# Designing a nanobody against a YlxR domain-containing protein

The target is a YlxR domain-containing protein: MHIGPVRTCVGCRLRAVDAELLRVVLVAGVLVPDPGRRRPGRGAWLHPDPECLRVAERRRAFPRALRVPGPLDVAAVREHLEQRLGT

The starting nanobody, numbered sequentially along its chain: QLQLVESGGGLVQPGGSLRLSCAASGFTVSEYVMAWVRQPHGKGLEYIATIHYDGDRTYYSDSVKGRFTISRDNAKNTLYLQMNSLKPEDTAMYYCARLDVTYSGFYWYKGQGTQVTVSS

Co-folded model of the target and the binder:
Amino acid sequence: MHIGPVRTCVGCRLRAVDAELLRVVLVAGVLVPDPGRRRPGRGAWLHPDPECLRVAERRRAFPRALRVPGPLDVAAVREHLEQRLGT
Amino acid sequence: QLQLVESGGGLVQPGGSLRLSCAASGFTVSEYVMAWVRQPHGKGLEYIATIHYDGDRTYYSDSVKGRFTISRDNAKNTLYLQMNSLKPEDTAMYYCARLDVTYSGFYWYKGQGTQVTVSS
Repeated sequence: MHIGPVRTCVGCRLRAVDAELLRVVLVAGVLVPDPGRRRPGRGAWLHPDPECLRVAERRRAFPRALRVPGPLDVAAVREHLEQRLGT
Repeated sequence: QLQLVESGGGLVQPGGSLRLSCAASGFTVSEYVMAWVRQPHGKGLEYIATIHYDGDRTYYSDSVKGRFTISRDNAKNTLYLQMNSLKPEDTAMYYCARLDVTYSGFYWYKGQGTQVTVSS
């Protein structure tokens, strides 16, 4: 049974159902979290895990996934993950 | 007292220029992603210009690129928008905004706005 769309995490490159991943989008040139998945436009998918974020940043995965020139500042996404973890 | 106070709007003829200012209090503008957002009457918000923390990275929408310049003065804690070659389509309420990242995503904290009207 298919529970929902399967996406690839841009950090670790593993597939997961979208419910397990954080959608990330560009708004006015800023990389921002979209946990509600309601923002229009192209998105990238990421495990909500600091390690996956670090790997995605190192590999410059966000500019490639979003089809924009890079690099992109990940600070807003990092801050969001920190708030989810209570740090 | 977190505040964003926009000023510098007004009536201007097509082809003219205006400089908008946004005086911030209660926080340091250089610690946040800041933006200018506009709303034509009866329409949705359009994010037109963004400046990142270090001031080196900026973004402009295609509708204003080449004509508008976002900048800030950290000593005055003030954000600016220089608007040149104004067109009637630029008529809107202009808001200064701060990006706030939250548990549920993000939010743009906006000031009260300043009206820009471009008309003959």

All structures and binding changes here come from a computational model that evaluates predicted interfaces, not from measurement.

## G105K and F106N

Binder G105 grazes target P33, P35 and H80, while binder F106 rests against target V27, V32 and R39. What happens with lysine and asparagine in their places?

Prediction: A large loss, with no reliable placement of the binder. Crowding at 105 or removal of the ring at 106 could be responsible. The starting sequence remains the template, the best design so far and the base for further substitutions.

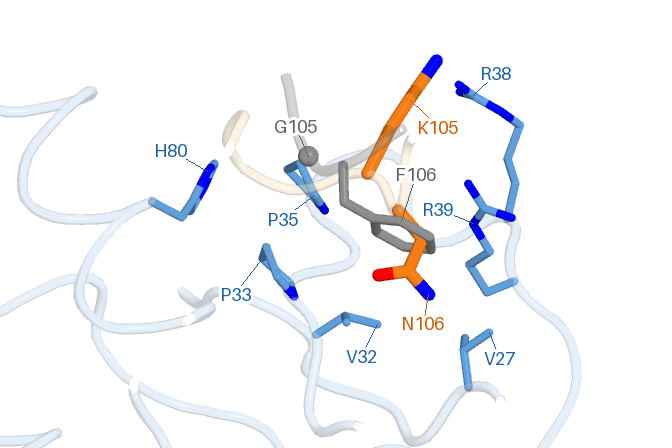
F106N and G105K overlaid on the earlier pose near target V27, V32, P35 and R39, with old side chains gray, new ones orange and target residues blue. These views use one predicted model apiece and draw its polar contacts as dashes; the discussion ignores those that don't recur across predictions.

## H52N and S104Y

Binder H52 lies against target V30, and binder S104 brushes target P35 and H80. How does a design with asparagine and tyrosine fare?

Prediction: It is favored by the calculation and becomes the template. N52 lightly touches target D73, Y104 stays peripheral, and binder R57 gains contact with target P71. These modest shifts do not reveal which substitution helps.

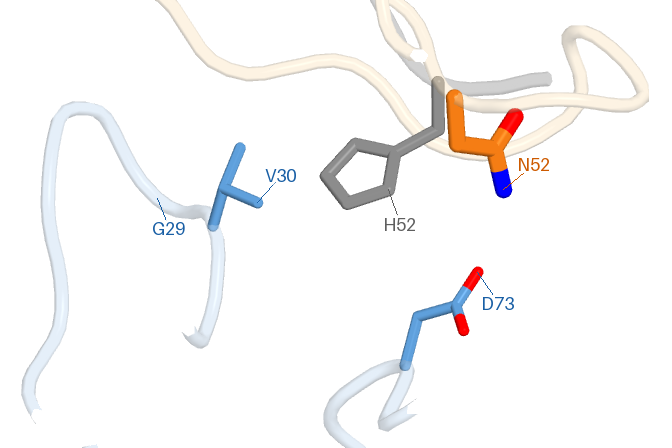
H52N beside target G29, V30 and D73.

## W108Y

Binder W108 makes only glancing contact with target V27. What does a smaller aromatic side chain do here?

Prediction: The design is predicted to bind far worse, and its position on the target is uncertain. So faint a contact cannot explain the loss; the tryptophan may instead support the binder's own loop.

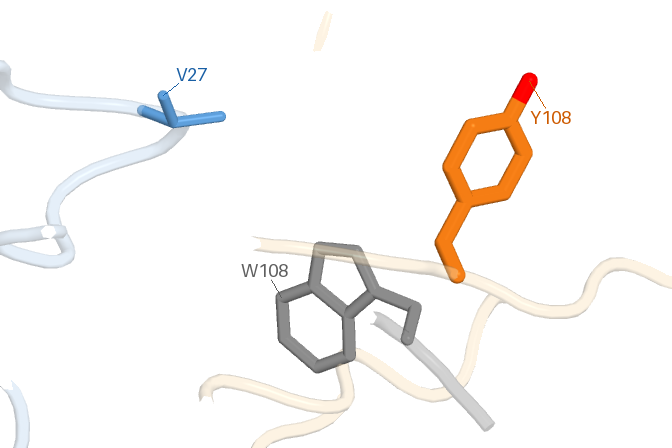
W108Y next to target V27.

## Y53S and V101F

Binder Y53 meets target D73 and A75. Binder V101 nestles against A76, E79 and H80 on a target helix, its backbone hydrogen-bonding to Q83. What if the first shrinks and the second grows?

Prediction: The pair is strongly disfavored, yielding no trustworthy complex. Phenylalanine may be too bulky against the helix, though its effect cannot be separated from the serine's.

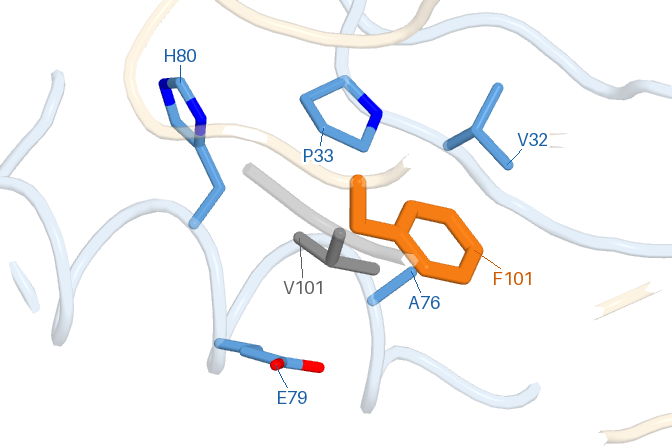
V101F among target V32, P33, A76, E79 and H80.

## Y53Q and R57I

Binder Y53 leans on target D73 and A75, while binder R57 contacts target P71 and hydrogen-bonds to its backbone. How do glutamine and isoleucine compare?

Prediction: A gain, and both enter the template. I57 lies along target loop residues P71, L72 and D73, Q53 keeps only light contacts, and binder N52 gains a hydrogen bond to target D73. Broader packing and this new bond plausibly outweigh what is lost.

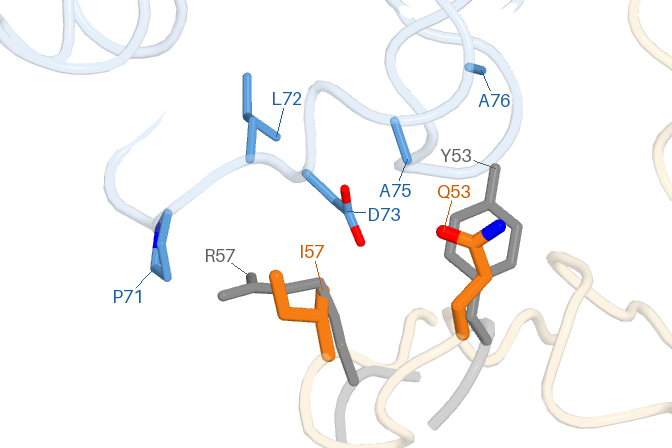
Y53Q and R57I near target P71, L72, D73 and A75.

## T50V and Y59R

Binder T50 hydrogen-bonds to the backbone of target A28 and touches V30; binder Y59 covers target A28 and G29. What follows from installing valine and arginine?

Prediction: The design is far inferior by the score. V50 still touches V30 but has no hydroxyl for the hydrogen bond. R59 keeps G29 and bonds to the backbone of target P71, yet leaves A28. Giving up both holds on A28 is a likely cost.

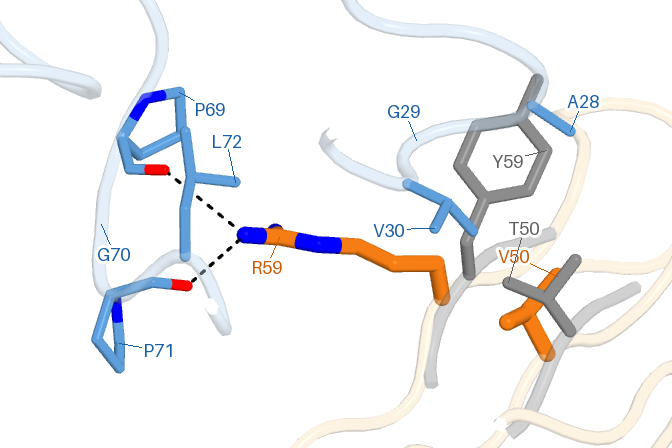
T50V and Y59R with target A28, G29, V30 and P71.

## D100N and F106Y

Binder D100 has no consistent target partner, whereas binder F106 sits against target V27, V32 and R39. Does removing a charge and adding a hydroxyl matter?

Prediction: The pair is harmless but offers no gain, so the template stands. N100 still lacks a partner. Y106 gains a hydrogen bond to R39 and loses V27, possibly an even trade.

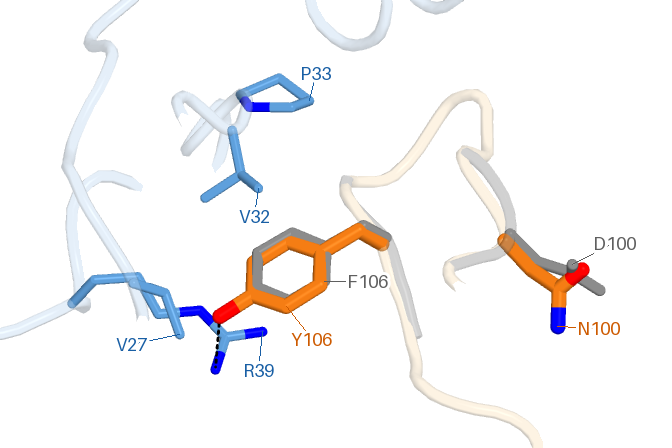
D100N and F106Y with target V27, V32, P33 and R39.

## Q53K and F106Y

Binder Q53 skims target D73 and A75, and binder F106 contacts target V27, V32 and R39. What if lysine at 53 accompanies tyrosine at 106?

Prediction: Computed binding is about the same, and neither is kept. K53 forms a salt bridge with target E79, while Y106 again trades V27 for a bond to R39. Surface salt bridges often add little because water competes for the charges, which may apply here.

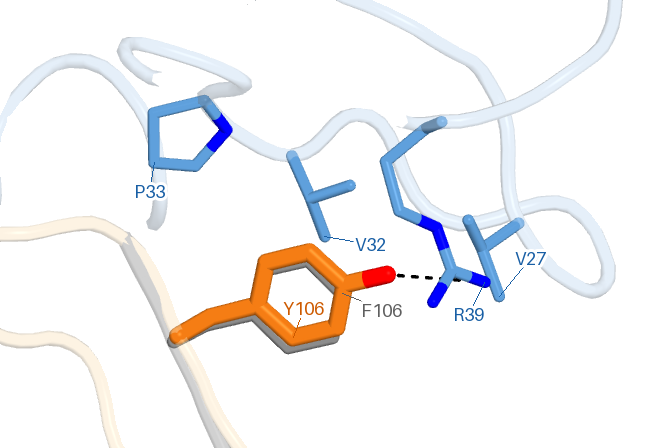
F106Y beside target V27, V32, P33 and R39.

## N52Y and Q53Y

Binder N52 hydrogen-bonds to target D73, and binder Q53 just reaches target D73 and A75. How do two adjacent tyrosines fare?

Prediction: A large loss. Y52 bonds to the backbone of target G29 and touches V30 and D73, Y53 bonds to D73, and binder Y47 gains target V27. However, binder V33 loses V30 and binder I57 loses target P71. The rings may win their contacts by displacing more useful packing.

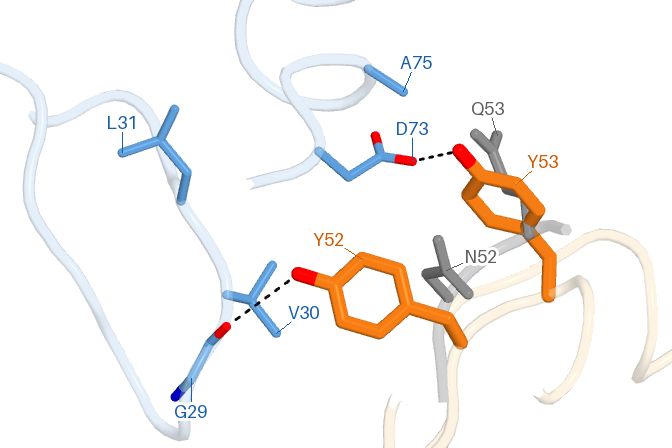
N52Y and Q53Y near target G29, V30, D73 and A75.

## Y59F and G105S

Binder Y59 lies over target A28 and G29, and binder G105 brushes target P33, P35 and H80. What if one loses a hydroxyl and the other gains one?

Prediction: The calculation strongly disfavors this design. F59 preserves both contacts, while S105 only grazes target R39. Suspicion falls on the serine, since glycine permits backbone shapes that other residues resist.

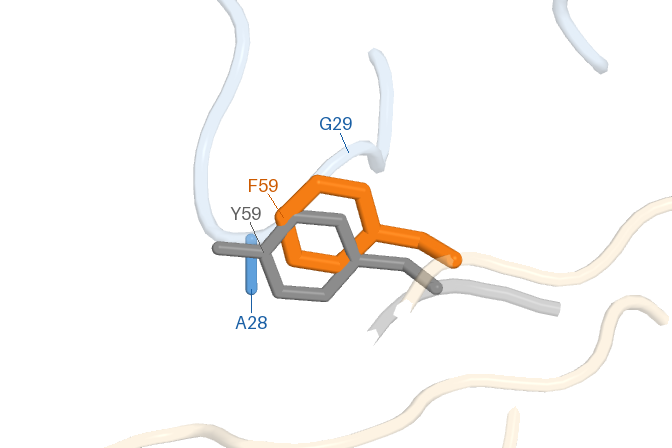
Y59F against target A28 and G29.

## L99F and G105P

Binder L99 lightly contacts target V30, V32 and A76, as binder G105 does target P33, P35 and H80. What do a larger ring and a rigid proline bring?

Prediction: Together they are very harmful, leaving no dependable binding arrangement. Proline may distort the binder loop, or phenylalanine may crowd the target strand.

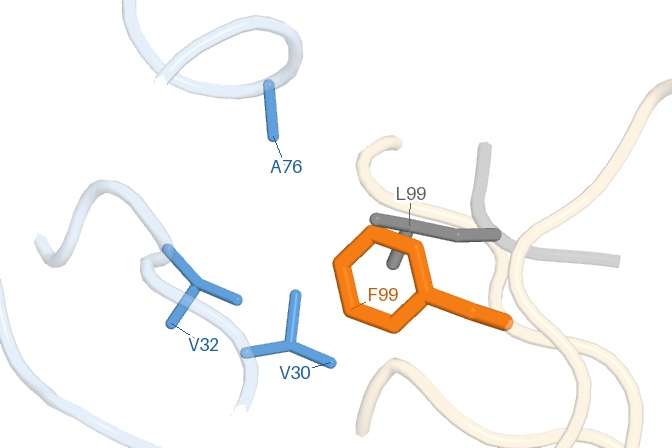
L99F among target V30, V32 and A76.

## Y104W and G105H

Binder Y104 skims target P35, while binder G105 sits lightly against target P33, P35 and H80. What happens when both grow?

Prediction: Modelled binding is far worse. W104 and H105 each merely brush P35, so the added bulk buys no packing and may disturb the loop's shape.

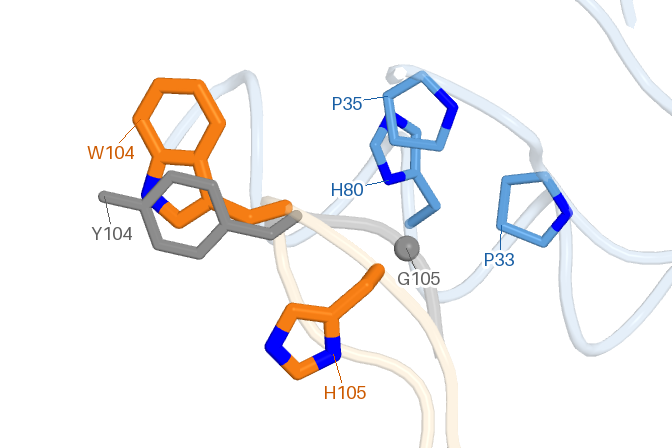
Y104W and G105H near target P33, P35 and H80.

## I57S and T102S

Binder I57 spans target P71, L72 and D73, and the backbone of binder T102 hydrogen-bonds to target H80. How does serine serve at both positions?

Prediction: The design is inferior by the score. S102 retains the backbone bond, but S57 makes no lasting contact. The missing isoleucine packing is the likelier cause.

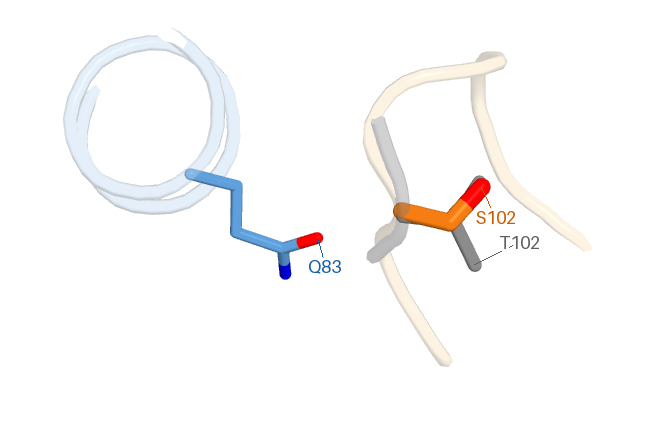
T102S with target Q83.

## V33T

Binder V33 rests on target V30. What does threonine, similar in shape but more polar, change?

Prediction: The design is predicted to bind better and becomes the template. T33 touches the same V30, so contacts do not explain the gain, although it belongs to this substitution alone.

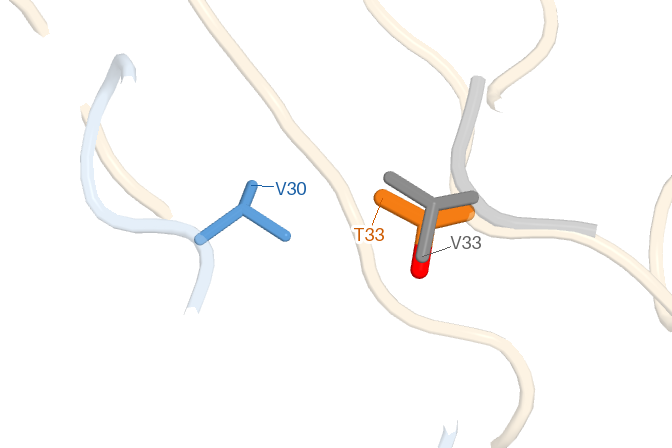
V33T beside target V30.

## Y59F and Y103P

Binder Y59 covers target A28 and G29. Binder Y103 leans on target R84 and bonds through its backbone to Q83. How do phenylalanine and proline compare?

Prediction: Essentially no change, and the template stays. F59 holds its contacts. P103 loses the hydrogen bond and R84 but settles against Q83, perhaps compensating. Tolerance of Y59F here further implicates G105S in the earlier loss.

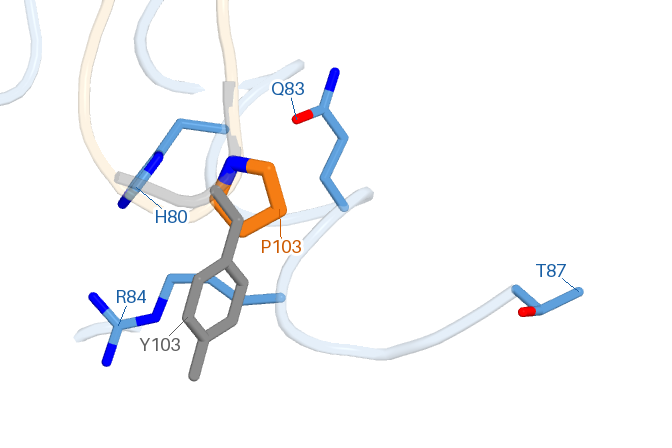
Y103P near target H80, Q83, R84 and T87.

## Y103D and G105D

Binder Y103 engages target Q83 and R84, while binder G105 grazes target P33, P35 and H80. What do two negative charges do?

Prediction: A large loss. D103 keeps the backbone bond to Q83 but leaves R84, D105 forms a salt bridge with target R39, and binder W108 gains target V30. Losing glycine's flexibility, or stripping water from the charges, may cost more than these contacts return.

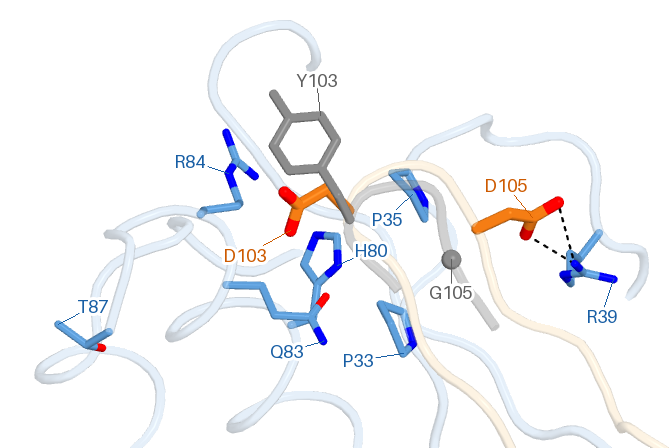
Y103D and G105D with target R39, H80, Q83 and R84.

## The design with V33T, H52N, Y53Q, R57I and S104Y

The best design overall carries these five substitutions. It is predicted to bind far better than the start, with a confidently modelled interface.

Its sequence: QLQLVESGGGLVQPGGSLRLSCAASGFTVSEYTMAWVRQPHGKGLEYIATINQDGDITYYSDSVKGRFTISRDNAKNTLYLQMNSLKPEDTAMYYCARLDVTYYGFYWYKGQGTQVTVSS

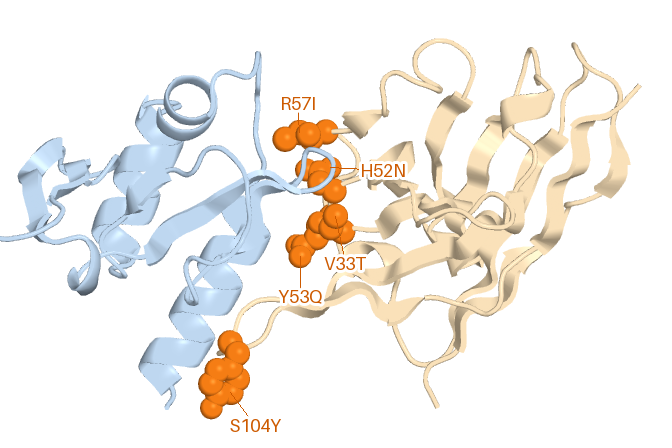
The whole final complex, with the target pale blue, the binder pale orange and side chains that differ from the start as orange spheres.

## What this target wants from a binder

Around target A28 to V30, the predictions favor threonines at binder 33 and 50, the latter bonding to the target backbone, alongside aromatic rings at 47 and 59. For target P71 to D73, they favor a compact hydrogen-bonding N52 and a hydrophobic I57. Binder 53 accepts glutamine or lysine.

Binder V101 supplies a small hydrophobic side chain against the target helix, while the backbone of 101 to 103 bonds to target H80 and Q83. Hydrophobic L99 and an aromatic residue at binder 106 cover target V32, with the ring also reaching R39.

The predictions argue for keeping binder W108 and G105 despite their faint contacts. Every design replacing that glycine fares far worse, though each carries a second substitution. They also discourage paired bulky rings at 52 and 53, and giving up established packing or the hold on target A28 for a new polar contact.